# A nanobody against an isomerase from Pedobacter cryoconitis

A surface that mixes polar and nonpolar groups poses a double problem. A binder must cover the nonpolar side chains closely, yet offer hydrogen bonds to the polar groups it takes away from water. Here that surface belongs to an isomerase from Pedobacter cryoconitis, and the binder is a nanobody (VHH).

Target sequence, possibly one domain of the protein: MQTIEESITQYGKAWSTKGLENIKMALKNCWTPVSTYVDTQNDMITGIDDLAAHINELHEQTPGNKLQQLSKVDHHHNSGRFSWEFTGPDGKKIPGMDFLEFNDQNQITSIVGFFGPFTDL

Starting nanobody sequence: EVQLVESGGGLVQAGGSLRLSCAASGSVSNVRITGWYRQAPGKQRVVVASILSFGAIFYSNSVKGRFTISRDNAKNTVYLQMNSLKPEDTAVYYCWLAKRSGDKYWGQGTQVTVSS

Predicted starting complex, target first:
């Protein structure tokens, strides 16, 4: 059984992998048919097939984008968080953070993504 | 629910320029991404340029440095300035947008023909 850290690594590979079937394969062991994805730019996406299709379309629609994990996953009680960075083809960077929940098999059951830096006090 | 109307296509000599416009009307809220696709004769429709709702801009490698996408949010209009046109840019150009829901909308297309 893989660790949650390994699941997050596989999840990150899905976002950097080209080709719909390759993306599905990257999600196979870290995502489930009922897992949900949502962020500030996307309404809820459910399951492996729909998330893979979304990732594949994003690659087509935003050529040259890069998404990189910047932190280890910090987790407790089957919930976690990690930071990432989106880089456009012009080199501009947008930070972000994901909140996640995962099951006892360390499959990710939900991702809630936030774009942009935290707002200062 | 969203209607997209392209304009500005036509016939132009190689090395010339054209500016395409796309006016959006109807339910234009919750737009995630908008931009331009093109379809050359016998080819599949492919992305040319896109702009995300928060302003990030992307170009295909074949047009980078020659084409510029911009938008006027007050008019719900997106533009494509096409400079240094080449015969391989000949295609029907489609305005396109997607909402946060994943719903996608297409214009009818405008023909761009670049003669040598």
């Amino acid at each position: 059984m893989q660790t949650i850290e390994e699941s997050i690594t596989q999840y990150g590979k899905a976002w950097s992998t080209k080709g719909l079937e390759n993306i599905k394969m990257a999600l196979k062991n870290c995502w489930t048919p009922v897992s949900t994805y949502v962020d500030t730019q996307n309404d809820m996406i459910t399951g492996i097939d729909d998330l893979a299709a979304h990732i594949n379309e994003l690659h087509e629609q935003t050529p040259g984008n890069k998404l990189q994990q910047l932190s280890k996953v910090d987790h407790h009680h089957n919930s976690g968080r990690f930071s990432w960075e989106f880089t456009g083809p012009d080199g501009k960077k947008i930070p972000g953070m994901d909140f996640l929940e995962f099951n006892d098999q360390n499959q990710i059951t939900s991702i809630v993504g936030f774009f942009g830096p935290f707002t200062d006090l | 629910e969203v209607q997209l109307v392209e304009s500005g296509g036509g016939l132009v000599q190689a090395g010339g320029s054209l500016r395409l416009s796309c006016a959006a009307s109807g339910s234009v809220s919750n737009v995630r991404i908008t931009g331009w696709y093109r379809q050359a004769p016998g080819k599949q429709r492919v992305v040319v340029a896109s702009i995300l709702s928060f302003g990030a801009i992307f170009y295909s490698n074949s047009v980078k440095g020659r084409f510029t996408i911009s938008r006027d949010n007050a008019k719900n209009t997106v533009y494509l300035q096409m400079n240094s046109l080449k015969p391989e840019d000949t295609a029907v150009y489609y305005c396109w947008l997607a909402k946060r829901s994943g719903d996608k909308y297409w214009g009818q297309g405008t023909q761009v023909t670049v003669s040598s």

All structures and outcomes here are computed, with the effect of each substitution inferred from a model of the complex and not measured. Residues are numbered sequentially along each chain, without an antibody numbering scheme. Each design is built on and compared with the reference, the best design so far, which changes only where stated.

The target offers polar loop residues (Q41, N42, D43), a helix bearing E57 and Q61, the loop that follows it (T62, P63), and nonpolar strand residues (F86, I94, F115) near another loop (P89, D90).

## The three CDRs and their target partners

The first design combines F to I at position 58 with R to D at position 100, and is predicted to weaken binding greatly. In the reference, binder F58 in CDR2 lies against target T62, P63, N65, F86, G88 and P89, while binder R100 in CDR3 forms a salt bridge and a backbone hydrogen bond with target D43. The variant cannot be placed reliably. Losing the ring or bringing like charges together could each be responsible.

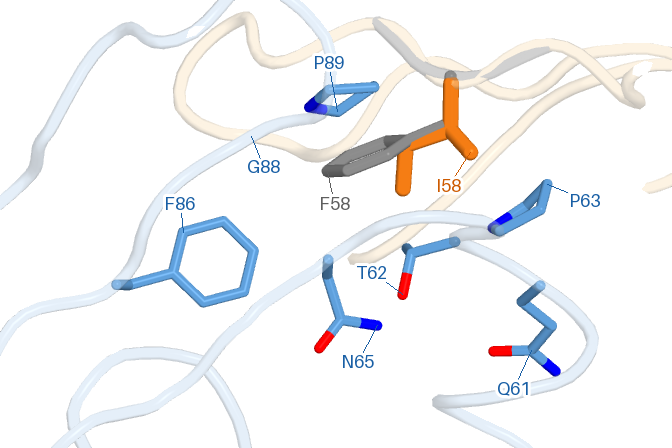
F to I at binder position 58, laid onto the earlier pose near target P63, F86 and P89, with the old side chain gray, the new one orange and target residues blue. Throughout, dashed lines are the polar contacts of just the one model drawn; the description keeps to bonds found in a majority of the models.

R to Y at position 32, together with Y to K at position 59, gives a large predicted loss. Binder R32 in CDR1 rests against target Q41 and hydrogen-bonds to target N42 and Q61, whereas binder Y59 only grazes target P63. Tyrosine may be unable to reproduce arginine's hydrogen bonds, but with no dependable pose and two substitutions, the cause stays open.

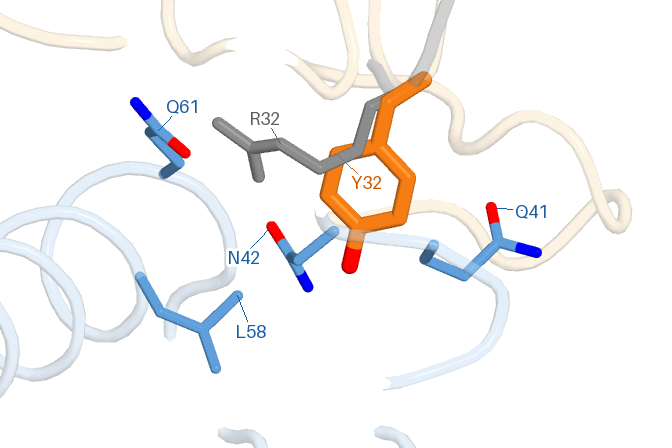
R to Y at binder position 32, laid onto the earlier pose near target Q41, N42 and Q61.

S to R at position 50 is predicted to weaken binding sharply. The small hydroxyl of binder S50, in CDR2, hydrogen-bonds to the backbone of target Q61, and the arginine variant finds no settled placement. Such a close approach to the main chain probably leaves little room for a long side chain.

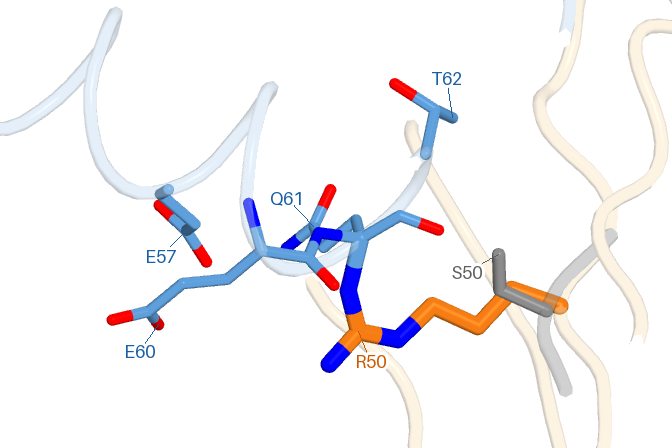
S to R at binder position 50, with target E57, E60, Q61 and T62.

## CDR2, neighbouring CDR1 and the target's strands

F to Y at position 58 is predicted to strengthen binding, and this design becomes the reference. The ring keeps target T62, P63 and P89 but leaves N65, F86 and G88, and binder V47 loses target P63. In exchange, binder L52 meets target T62, binder A56 meets target K92, and binder I57 gains a backbone-to-backbone hydrogen bond with target D90. The added hydroxyl may favor a different seating of CDR2, so that the benefit comes through neighbouring residues.

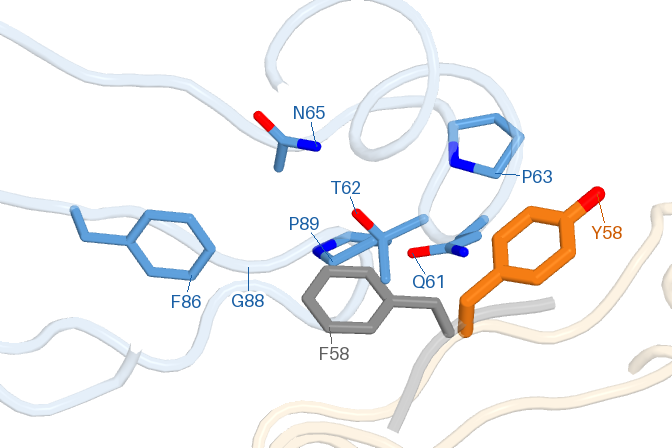
F to Y at binder position 58, with target T62, P63, N65, F86, G88 and P89.

A large predicted loss follows I to P at position 33 combined with L to I at position 52. Binder I33 in CDR1 lies against target Q61, and binder L52 in CDR2 against target T62 and F86. The variant has no trustworthy pose. Proline removes a backbone NH and isoleucine branches closer to the backbone than leucine, so either could disturb the fit.

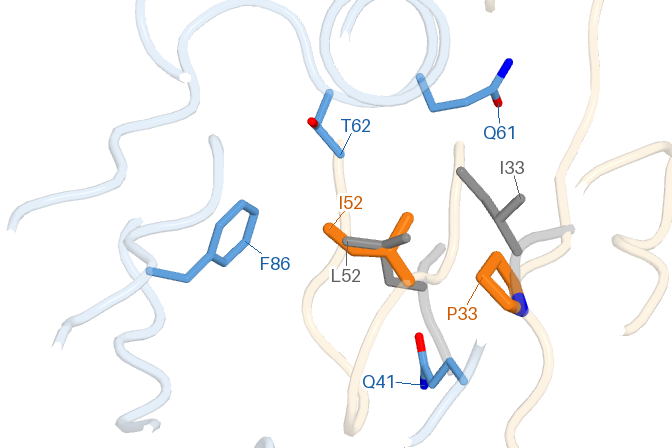
I to P at binder position 33 and L to I at position 52, with target Q61, T62 and F86.

I to L at position 57 is predicted to weaken binding. Binder residue 57 keeps its backbone hydrogen bonding to target D90, and leucine even adds contact with that residue. The contacts do not explain the loss, though isoleucine's branching may better support the local backbone shape.

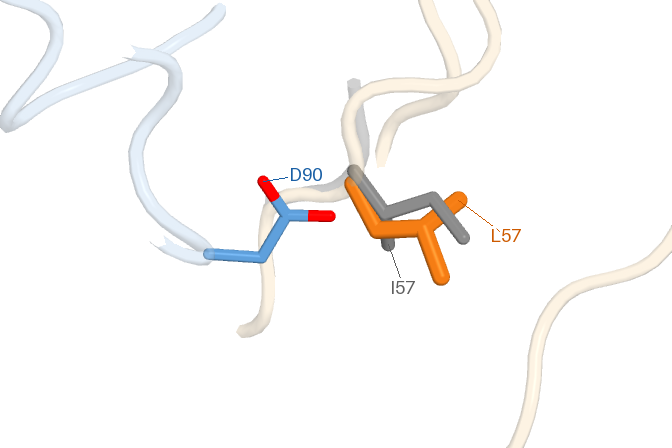
I to L at binder position 57, beside target D90.

F to I at position 54 brings a predicted gain and is carried into the reference. Before and after, this CDR2 residue sits against target Q41, F86, I94 and F115. Since the partners are unchanged, the reason is uncertain. A compact aliphatic side chain may fit this largely nonpolar patch more comfortably than a rigid ring.

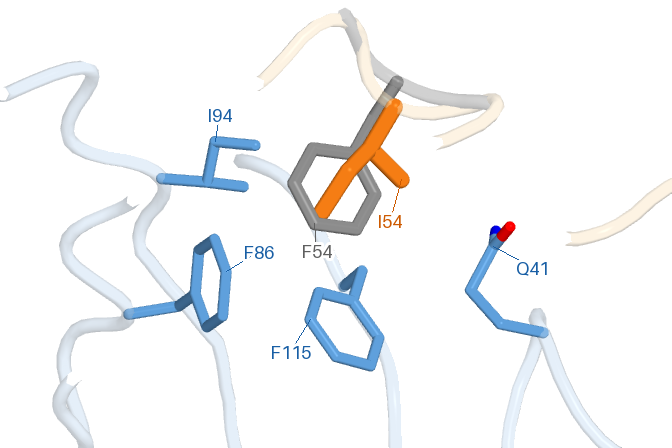
F to I at binder position 54, with target Q41, F86, I94 and F115.

Pairing I to K at position 57 with Y to I at position 58 is predicted to weaken binding severely. The reference uses binder I57 to hydrogen-bond with target D90 and binder Y58 to cover target T62, P63 and P89. Although lysine might seem suited to a nearby aspartate, no reliable complex emerges. Both designs with isoleucine at position 58 fare badly, but each carries another substitution.

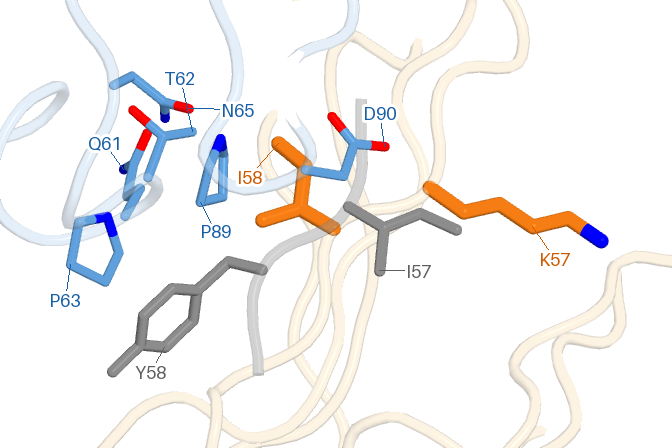
I to K at binder position 57 and Y to I at position 58, with target T62, P63, P89 and D90.

I to R at position 33 with I to V at position 54 produces a large predicted loss. The variant's placement is too uncertain to show what becomes of binder residue 33 against target Q61, or residue 54 against target Q41, F86, I94 and F115. Arginine may crowd the first site, and valine may underfill the second.

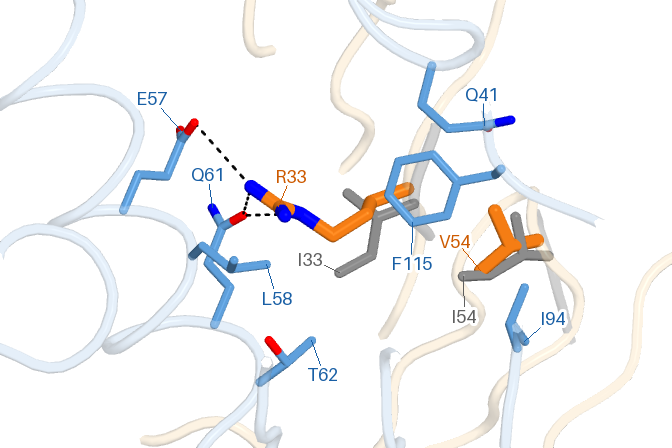
I to R at binder position 33 and I to V at position 54, with target Q41, Q61, I94 and F115.

## The surface around target Q61 and T62

I to L at position 33 plus L to V at position 52 is predicted to weaken binding greatly. Binder L33 still meets target Q61, but binder V52 loses target F86 and only brushes T62. Binder A56 leaves target K92, and binder R32 trades its hydrogen bond to target Q61 for a salt bridge with target E57. The shortened side chain is a suspect, though this design alone cannot separate the substitutions.

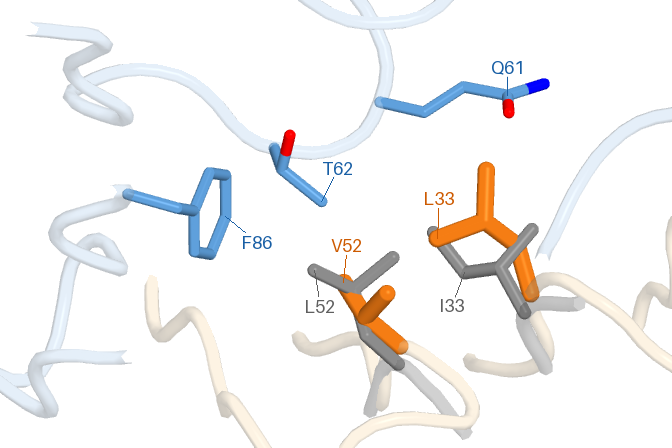
I to L at binder position 33 and L to V at position 52, with target Q61, T62 and F86.

On its own, I to F at position 33 gives a large predicted loss. The ring still lies against target Q61. Binder R32 loses its hydrogen bond to that residue while binder Y37 gains one, and binder R32 and R100 gain salt bridges with target E57 and D43 respectively. These contacts do not account for the outcome. Perhaps the bulkier ring shifts the interface at a cost the new polar pairs cannot repay.

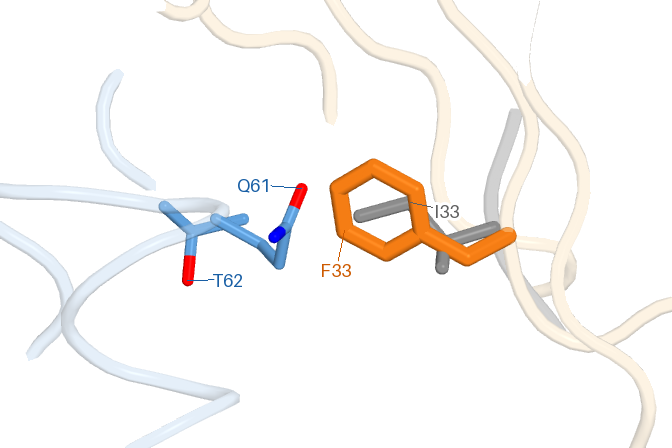
I to F at binder position 33, with target Q61 and T62.

L to V at position 52, now alone, is predicted to weaken binding sharply. Again valine gives up target F86 and scarcely reaches T62, and binder A56 loses target K92. This substitution is therefore enough for a large loss without any change at position 33. Leucine's length and shape appear to be needed to span the gap.

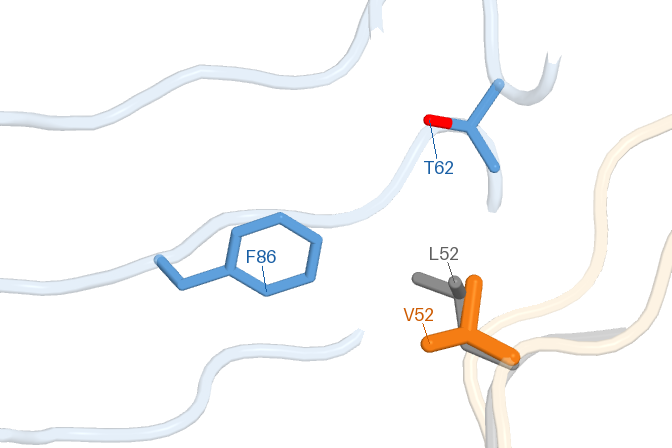
L to V at binder position 52, with target T62 and F86.

## CDR3 and the loop around target D43

A to V at position 98 together with G to H at position 102 is predicted to strengthen binding, and both enter the reference. Neither original CDR3 residue has a steady target contact. Binder V98 now grazes target Q61, while binder H102 lies against target N42 and I45 and hydrogen-bonds to the backbone of target D43. Binder R32 gains contact with target N42 but loses its hydrogen bond to Q61, and binder I33 reaches target T62. Histidine's polar ring suits such a mixed surface, although neither substitution is tested alone.

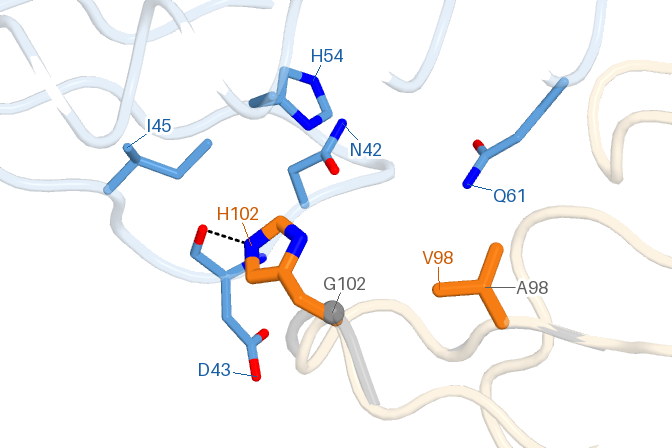
A to V at binder position 98 and G to H at position 102, with target N42, D43, I45 and Q61.

## CDR2 along the helix end and the strands

S to I at position 50 leads to a large predicted loss. Isoleucine cannot make the side-chain hydrogen bond from binder S50 to the backbone of target Q61, and the variant has no dependable placement. Both a charged and a nonpolar replacement fare badly here, suggesting that small size, the hydroxyl or both matter.

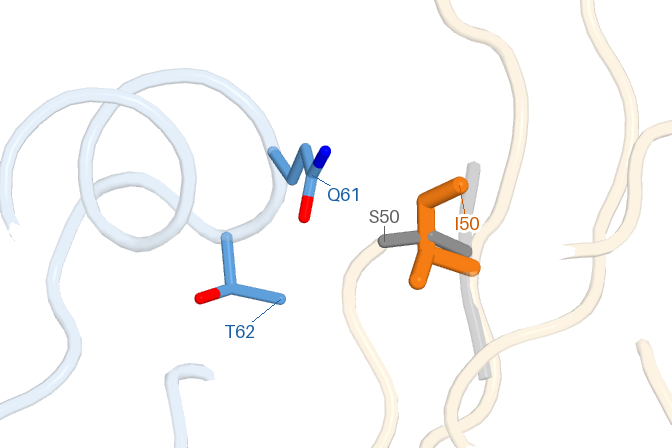
S to I at binder position 50, with target Q61 and T62.

I to N at position 54 with Y to F at position 58 is predicted to weaken binding greatly. Binder N54 leaves target Q41, F86 and F115 and hardly reaches I94. Binder F58 regains its original broad footing, yet binder I33 loses target T62, A56 loses target F86, and I57 loses a hydrogen bond to target D90. Asparagine is plausibly a poor match for the nonpolar patch, but the design also undoes an earlier predicted gain.

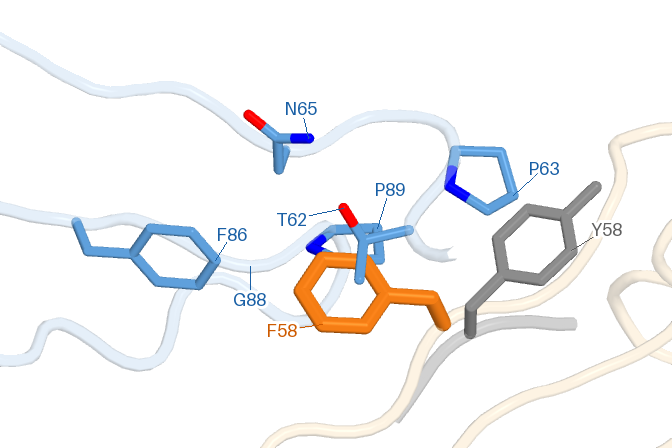
Y to F at binder position 58, with target T62, P63, N65, F86, G88 and P89.

Y to W at position 58 results in a large predicted loss. Tryptophan contacts target P63 and P89 just as tyrosine does, but binder R32 loses close contact with target N42, and binder I33 with target T62. The larger ring may displace the nanobody enough to loosen CDR1.

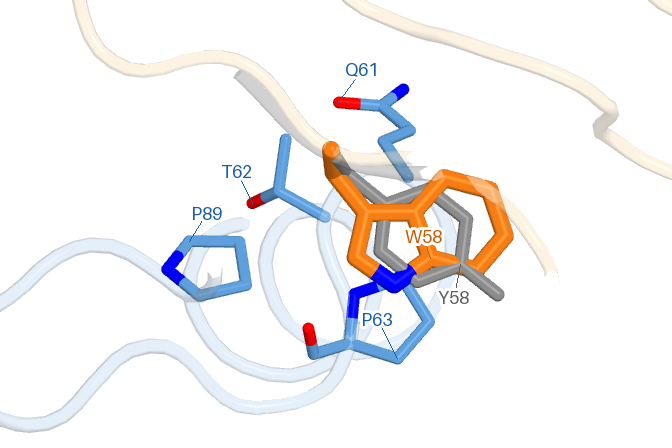
Y to W at binder position 58, with target Q61, T62, P63 and P89.

## What this target wants from a binder

The best design carries F to I at position 54, F to Y at position 58, A to V at position 98 and G to H at position 102. Its interface is confidently modelled, and it is predicted to bind far more strongly than the starting nanobody.

Final nanobody sequence: EVQLVESGGGLVQAGGSLRLSCAASGSVSNVRITGWYRQAPGKQRVVVASILSIGAIYYSNSVKGRFTISRDNAKNTVYLQMNSLKPEDTAVYYCWLVKRSHDKYWGQGTQVTVSS

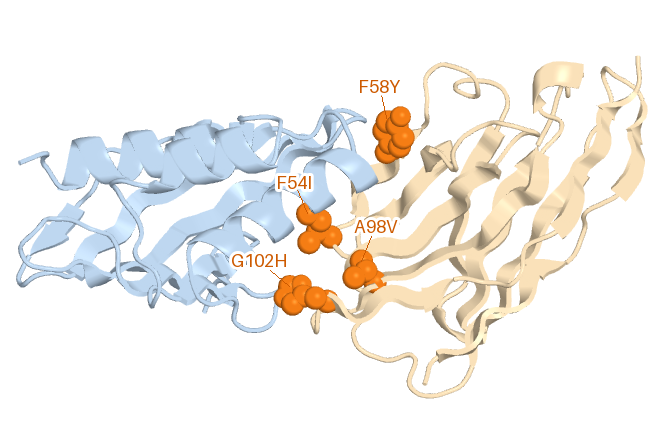
The whole final complex, with the target pale blue, the binder pale orange and side chains that differ from the start as orange spheres.

In CDR2, the predictions favor a small hydroxyl at binder position 50 for the backbone of target Q61, leucine at 52 against target T62, and isoleucine at 54 on the patch around target F86, I94 and F115. They prefer isoleucine at binder position 57, whose backbone bonds to target D90, and tyrosine at 58 against target P63 and P89.

In CDR1, they favor keeping binder I33 against target Q61 and T62, with R32 hydrogen-bonding to target N42. In CDR3, they favor binder V98 and H102 as a pair, with H102 and R100 engaging the backbone of target D43. Binder W96 against target Q61 and K104 paired with target E57 also contribute contacts, though neither is varied.

The clearest things to avoid are bulky residues at binder position 50, valine at 52, leucine at 57, phenylalanine at 33 and tryptophan at 58. Aspartate at 100, tyrosine at 32, and valine or asparagine at 54 are suspect but appear only in combinations. Overall, the predictions favor side chains of closely matched size and shape, and extra contacts or salt bridges do not by themselves bring a predicted gain.